Side-chain requirements for a nanobody against a mycobacterial CdiI domain protein

The target, a CdiI immunity protein domain-containing protein from Mycobacteriaceae, offers a helical surface on which arginines and acidic residues lie among glutamine, threonine and alanine. A binder must cover this largely polar patch while compensating the groups it removes from water and accommodating charges of both signs. Every structure and outcome described here is computed, and no binding has been measured.

Target sequence: MSDCPVPYDVEQFFGAYFHQDWPFEADDWQGIVDQYSGSATRTPRQLQTLATHIDELRGSCPDSELPTAMMDMGGFYDPRPEMTYTEWLGHVAERLRHHAATSDDSGASRTL

Starting nanobody: EVQLVESGGGLVQAGGSLRLSCVASGIDVDEDVLAWYRQPPGNERDWVATIIDELITYADSVKGRFTVSRDNAKNTLYLQMNSLEPEDTATYYCWDTDNAIWGQGTLVTVSS

Co-folded model of the target and the binder:
């Protein structure tokens, strides 16, 4: 019943990284986001784009439909009752954007 | 060569407004994924807003107070900041994710 449009990169991210066995990969959801962002194949543009698409999803899709959308993507993380899905998705996007901005592009760190 | 030059920062009283400009060269502001970040004193850079084509997303802390726009003829990205609070005090940076280029930053100080 969910009419939430889900961009391909969002679907791939949640399906691949928050799959049913994700607790074997990290202690918490932050660890999963950090693994994705730390992969040698991720660029700042990819992180920023994924974060933007997550923000659009949580802004256009009612929170009541997000559990179904998450399941349809193959994601197995449930932030409740500590957070709503809308709140959690905002934190995921924020963390992705933090990684995008801290990839050592300030100049001093690039010498290493 | 790609360059981003921010301007428009300054000292303003709480409740006031400022408009920041980011003049770009070497890219077109309507083609690249551009963002505003800010670095509060003694803290890491925090994401403020991103523009991808027609999509503009904002950090929750600035929604309803900050507005991103651009003028393609002037190749300039803007950040209109209203209802400023002391917590908005930071150096504001324009970021081009496609080229991994930061501007030099412009300081905004909001006094209570």
């Amino acid at each position: 019943m969910s009419d939430c449009p889900v961009p391909y990169d969002v679907e791939q991210f949640f399906g691949a990284y928050f799959h049913q066995d994700w607790p074997f990969e990290a202690d918490d959801w932050q660890g999963i986001v950090d693994q994705y962002s730390g992969s040698a194949t991720r660029t700042p543009r990819q992180l920023q784009t994924l974060a933007t698409h997550i923000d659009e999803l949580r802004g256009s899709c009612p929170d009541s439909e997000l559990p179904t959308a998450m399941m349809d993507m193959g994601g197995f993380y449930d932030p409740r009752p500590e957070m709503t899905y809308t709140e959690w998705l905002g934190h995921v996007a924020e963390r992705l954007r933090h990684h995008a901005a801290t990839s050592d592009d300030s100049g001093a760190s690039r010498t290493l | 060569e790609v360059q981003l030059v921010e301007s428009g920062g300054g000292l303003v009283q709480a409740g006031g407004s400022l408009r920041l400009s980011c003049v770009a060269s070497g890219i077109d502001v309507d083609e690249d994924v551009l963002a505003w970040y800010r670095q509060p004193p003694g803290n890491e850079r925090d994401w403020v807003a991103t523009i991808i084509d027609e999509l503009i997303t904002y950090a929750d802390s600035v929604k309803g107070r900050f507005t991103v726009s651009r003028d393609n003829a002037k190749n300039t990205l803007y950040l209109q900041m209203n209802s400023l609070e002391p917590e908005d005090t930071a150096t504001y940076y324009c970021w081009d994710t496609d080229n991994a280029i930061w501007g030099q930053g412009t300081l905004v100080t909001v006094s209570s």

Numbering is sequential along each chain rather than by an antibody scheme. Target residues are always identified as such, and all others belong to the nanobody. Each mutant is built on and compared with the baseline, the best design up to that point.

(1) L55H, in CDR2, is superior to the starting design by the score. Leucine only rests against target Glu56, whereas histidine keeps that contact and adds a hydrogen bond, plausibly a better match for a carboxylate. Val33 and Thr97 also gain contacts with target Gln48. The mutant becomes the baseline.

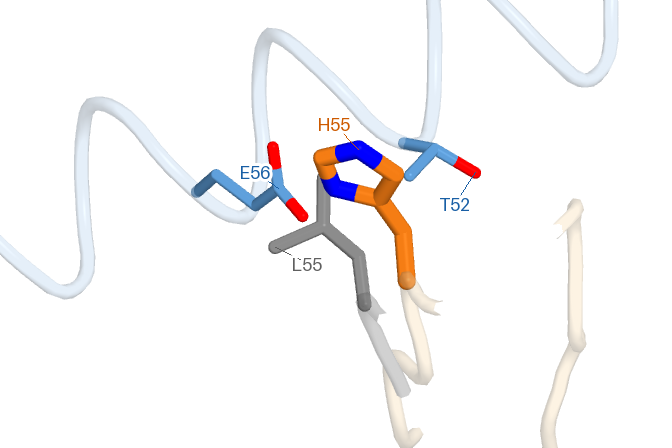
L55H near target Thr52 and Glu56, with the old side chain in gray, the new one in orange and target residues in blue. These views use one predicted model apiece and draw its polar contacts as dashes; the discussion ignores those that don't recur across predictions.

(2) A59R also proves superior by the score and is carried forward. Alanine at this CDR2 position has no consistent partner, but the long, cationic arginine reaches target Glu94. The resulting salt bridge is the likely source of the gain.

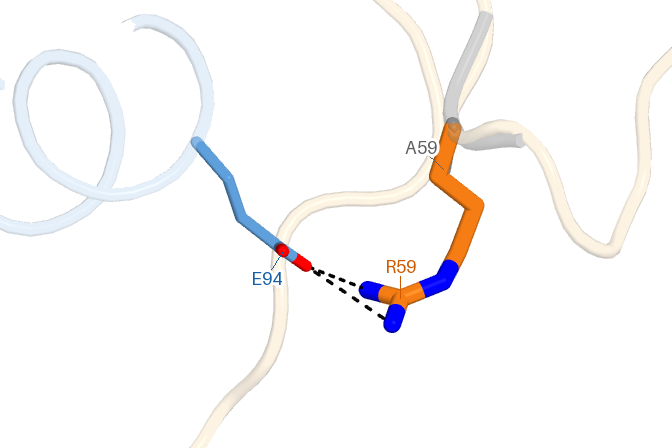
A59R with target Glu94.

(3) V33T, in CDR1, is far inferior by the score and is discarded. Valine lies against target Arg45 and Gln48; threonine, although similar in shape, makes only a hydrogen bond to the arginine. Framework Glu44 gains contacts with target His98, but Thr50, Ile52 and His55 each lose an interaction. A hydroxyl appears to be a poor exchange for nonpolar contact here.

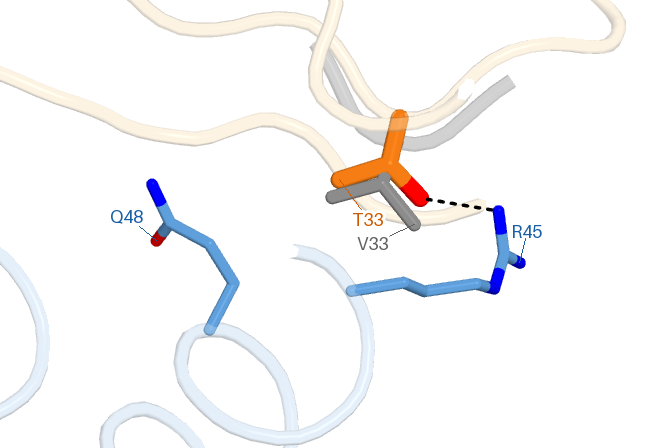
V33T beside target Arg45 and Gln48.

(4) By the score, W95Q in CDR3 is superior. Tryptophan leans on target Ala101, while glutamine merely grazes target Gln48, Ala100 and Ala101. Its own contacts hardly explain the gain, but Thr50 and Ile52 now both pack against target Gln48, so removing the bulky ring may let CDR2 settle more closely. The baseline now carries L55H, A59R and W95Q.

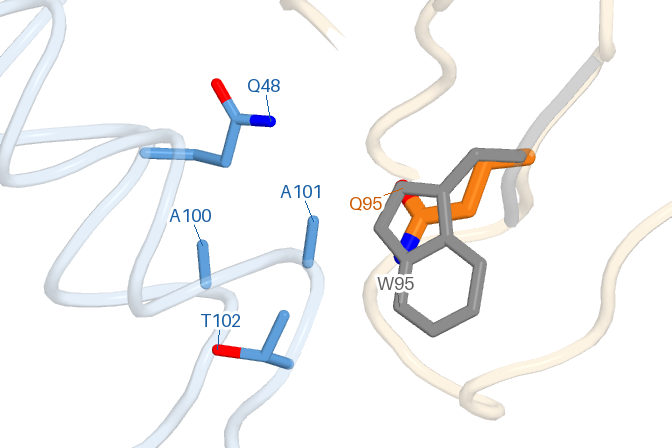
W95Q among target Gln48, Ala100, Ala101 and Thr102.

(5) T50Y gives a mutant far inferior by the score, and the baseline stands. In CDR2, Thr50 sits against target Gln48 and hydrogen-bonds to both it and target Arg97. With tyrosine, no reliable complex is predicted, which suggests that the ring is too large for this space.

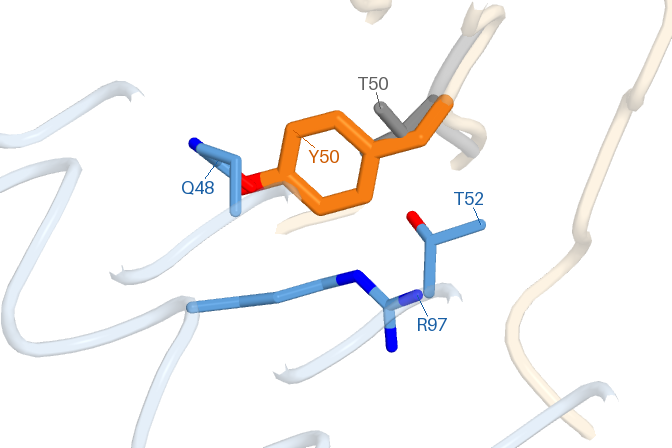
T50Y with target Gln48, Thr52 and Arg97.

(6) V33A is inferior by the score and is set aside. Alanine still touches target Arg45 but no longer reaches target Gln48. A new salt bridge from Asp53 to target Arg45 accompanies several losses elsewhere in CDR2. Since threonine costs more than alanine, added polarity seems more harmful here than reduced size.

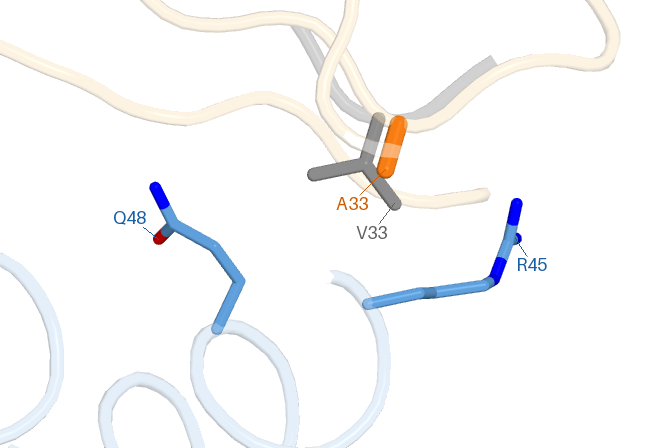
V33A beside target Arg45 and Gln48.

(7) A100S, in CDR3, is about level with the baseline by the score and is not adopted. Alanine has no stable contact, and serine only brushes target Pro44 and Ser103, as befits a peripheral position. The hydrogen bond from Thr50 to target Arg97 disappears, so its loss alone need not be costly.

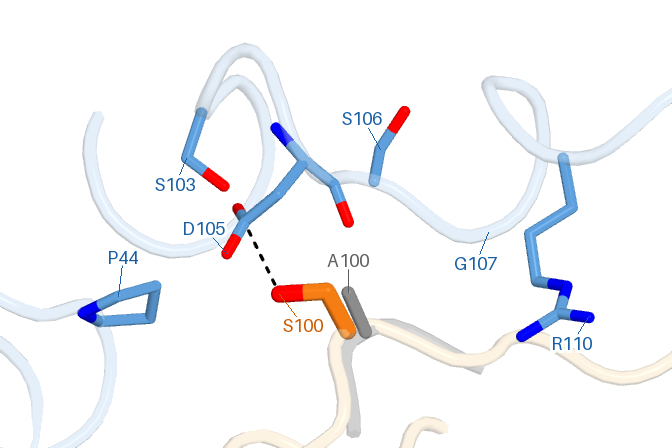
A100S near target Pro44 and Ser103.

(8) The reversion R59A is inferior by the score, so arginine stays. Alanine cannot reach target Glu94, and the salt bridge is lost, along with the bond from Thr50 to target Arg97. The charge pair thus appears to remain useful with Gln95 present.

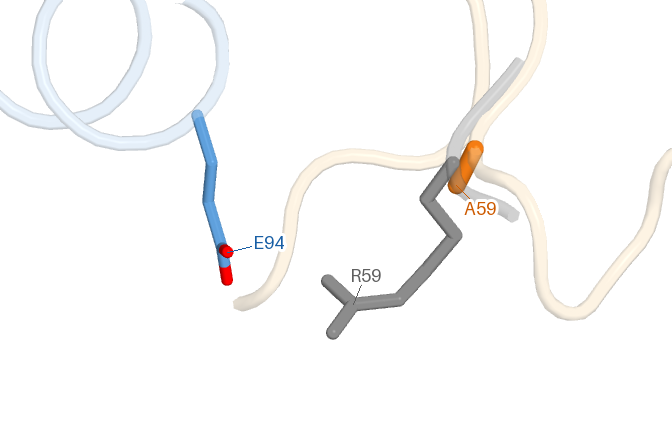
R59A with target Glu94.

(9) With D98Y, in CDR3, the design is far inferior by the score, and the mutation is dropped. Asp98 lies against target Arg45 and forms a salt bridge with it, whereas the tyrosine mutant has no dependable predicted placement. Lost charge, added bulk or both could be responsible.

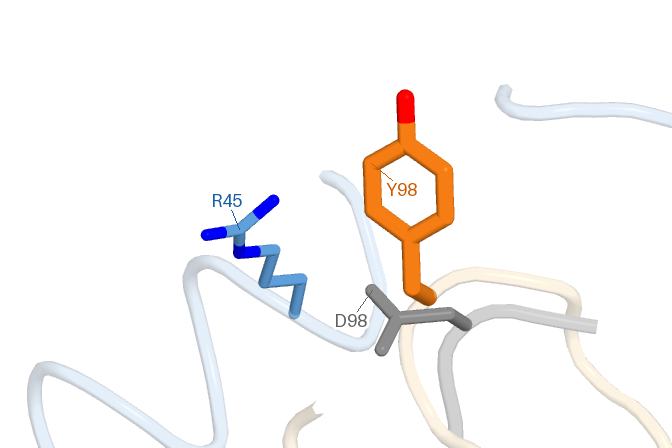
D98Y with target Arg45.

(10) T97I, also in CDR3, is far inferior by the score and is not retained. Threonine contacts target Pro44 and Gln48, and isoleucine adds target Arg45 to these. However, Val33 loses target Gln48, Thr50 its bond to target Arg97, and Thr57 its contact with target Asp55. The larger, nonpolar side chain may gain local contact by displacing the other loops.

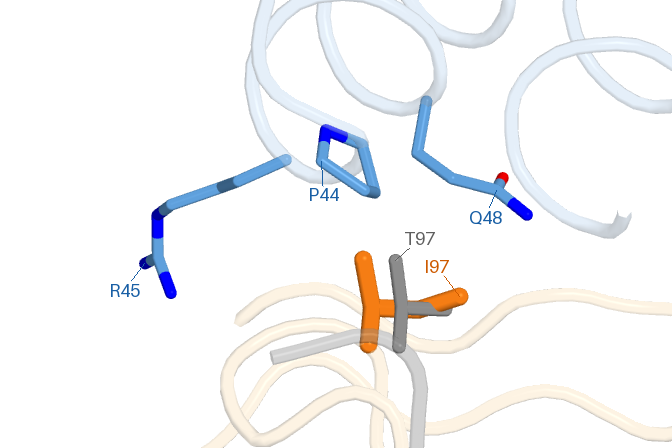
T97I among target Pro44, Arg45 and Gln48.

(11) T50Q yields a design far inferior by the score, leaving the baseline unchanged. Glutamine still hydrogen-bonds to target Arg97 but exchanges target Gln48 for target Thr52. Ile52 also loses target Gln48, and Thr57 loses target Thr52 and Arg97. Together with the tyrosine result, this suggests that position 50 needs compactness as well as a polar group.

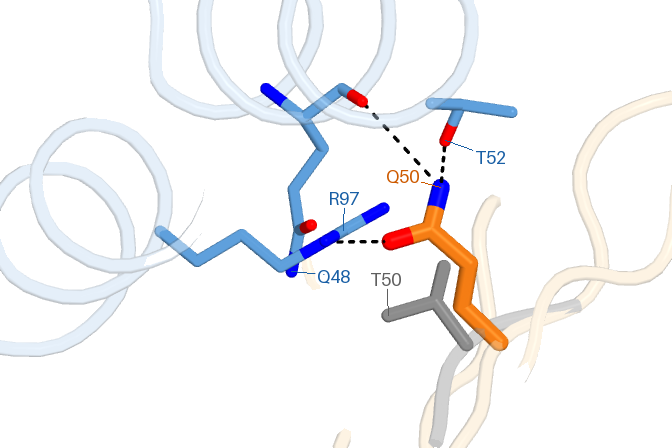
T50Q with target Gln48, Thr52 and Arg97.

(12) I52S, in CDR2, is far inferior by the score, and isoleucine is kept. Its branched hydrocarbon covers target Gln48, Thr49 and Thr52, while the serine mutant cannot be positioned with confidence. Even polar target residues offer methyl and methylene groups, which a small hydroxyl side chain probably cannot cover.

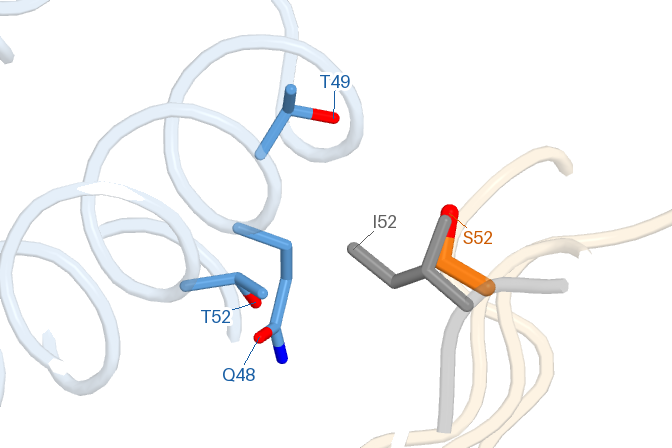
I52S among target Gln48, Thr49 and Thr52.

(13) R59K is roughly equivalent to the baseline by the score and does not replace it. Lysine preserves the salt bridge to target Glu94, although framework Asp46 now lies near that same negative charge. A positive charge with sufficient reach seems to matter more than the particular group carrying it.

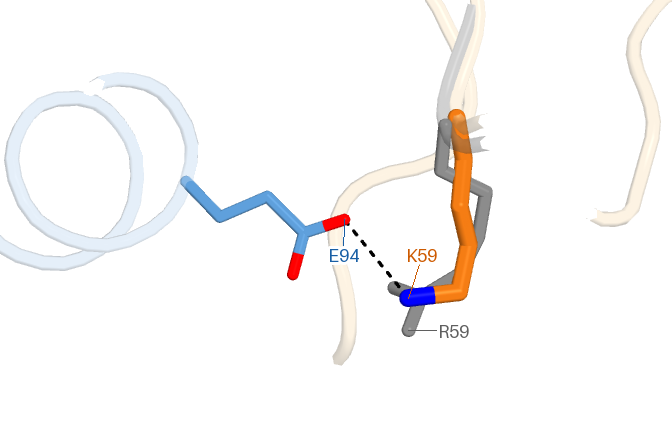
R59K with target Glu94.

(14) By the score, D98R is far inferior, and it is discarded. The acid that pairs with target Arg45 becomes a cation, and the prediction offers no trustworthy arrangement of the complex. Repulsion is a reasonable inference, though greater length may contribute.

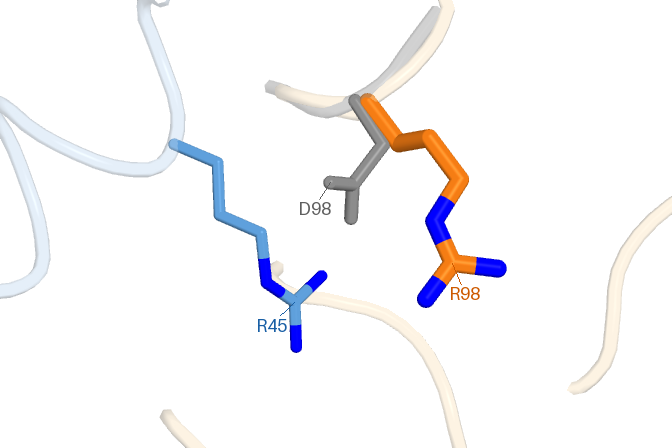
D98R with target Arg45, the mutant laid onto the earlier design's pose.

(15) The reversion H55L is inferior by the score, so histidine remains. Leucine touches target Thr52 and Glu56 but cannot hydrogen-bond to the latter. Ile52 also loses target Gln48, and Thr50 its bond to target Arg97. As in the first mutant, a polar partner appears to suit the glutamate better.

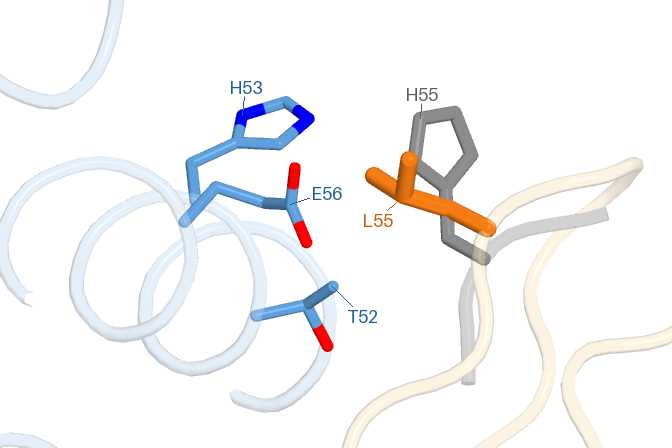
H55L near target Thr52, His53 and Glu56.

(16) D98T is far inferior by the score and is not adopted. Threonine keeps contact with target Arg45 but forfeits the salt bridge. Trp102 gains a hydrogen bond to target Asp104, while Val33 and Ile52 lose target Gln48. Because this small neutral residue also fares poorly, the missing negative charge best explains all three substitutions at position 98.

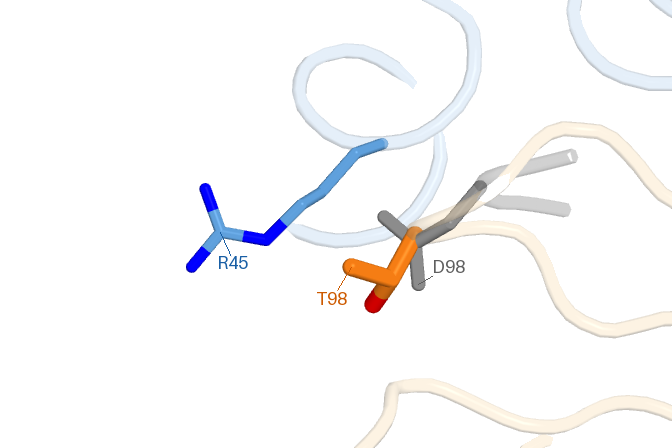
D98T with target Arg45.

The best design overall is the fourth mutant, which combines L55H, A59R and W95Q. It is far superior to the starting design by the score, although its predicted interface is only moderately confident.

Final nanobody: EVQLVESGGGLVQAGGSLRLSCVASGIDVDEDVLAWYRQPPGNERDWVATIIDEHITYRDSVKGRFTVSRDNAKNTLYLQMNSLEPEDTATYYCQDTDNAIWGQGTLVTVSS

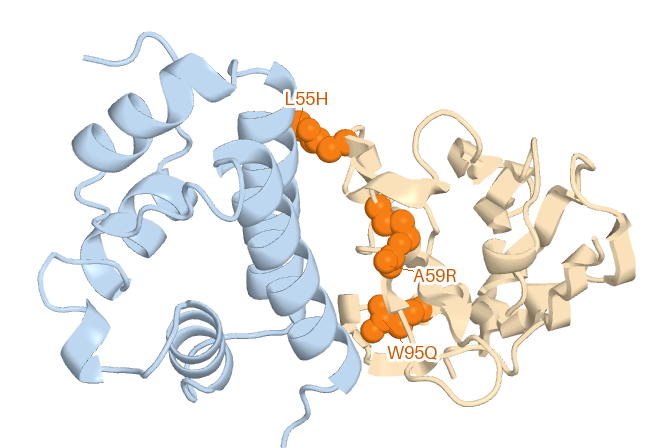
The whole final complex, with the target in pale blue, the nanobody in pale orange and side chains that differ from the start as orange spheres.

Against this target, the predictions favor a close fit around target Gln48, flanked by complementary polar groups. The fit comes from nonpolar, branched Val33 and Ile52 and compact, polar Thr50 and Thr97, with glutamine preferred to tryptophan at position 95. Around it, the preferred partners are an acid at position 98 for target Arg45, arginine or lysine at 59 for target Glu94, and a hydrogen-bonding histidine at 55 for target Glu56. Tyr37, Trp47, Thr57, Asp60 and Trp102 also contribute modelled contacts, but their requirements are untested, whereas position 100 accepts alanine or serine. The predictions disfavor enlarging positions 50 or 97, making 33 or 52 smaller or more polar, and removing the charge at 59 or 98. An added contact appears to be worth little when it disturbs the fit of the surrounding loops.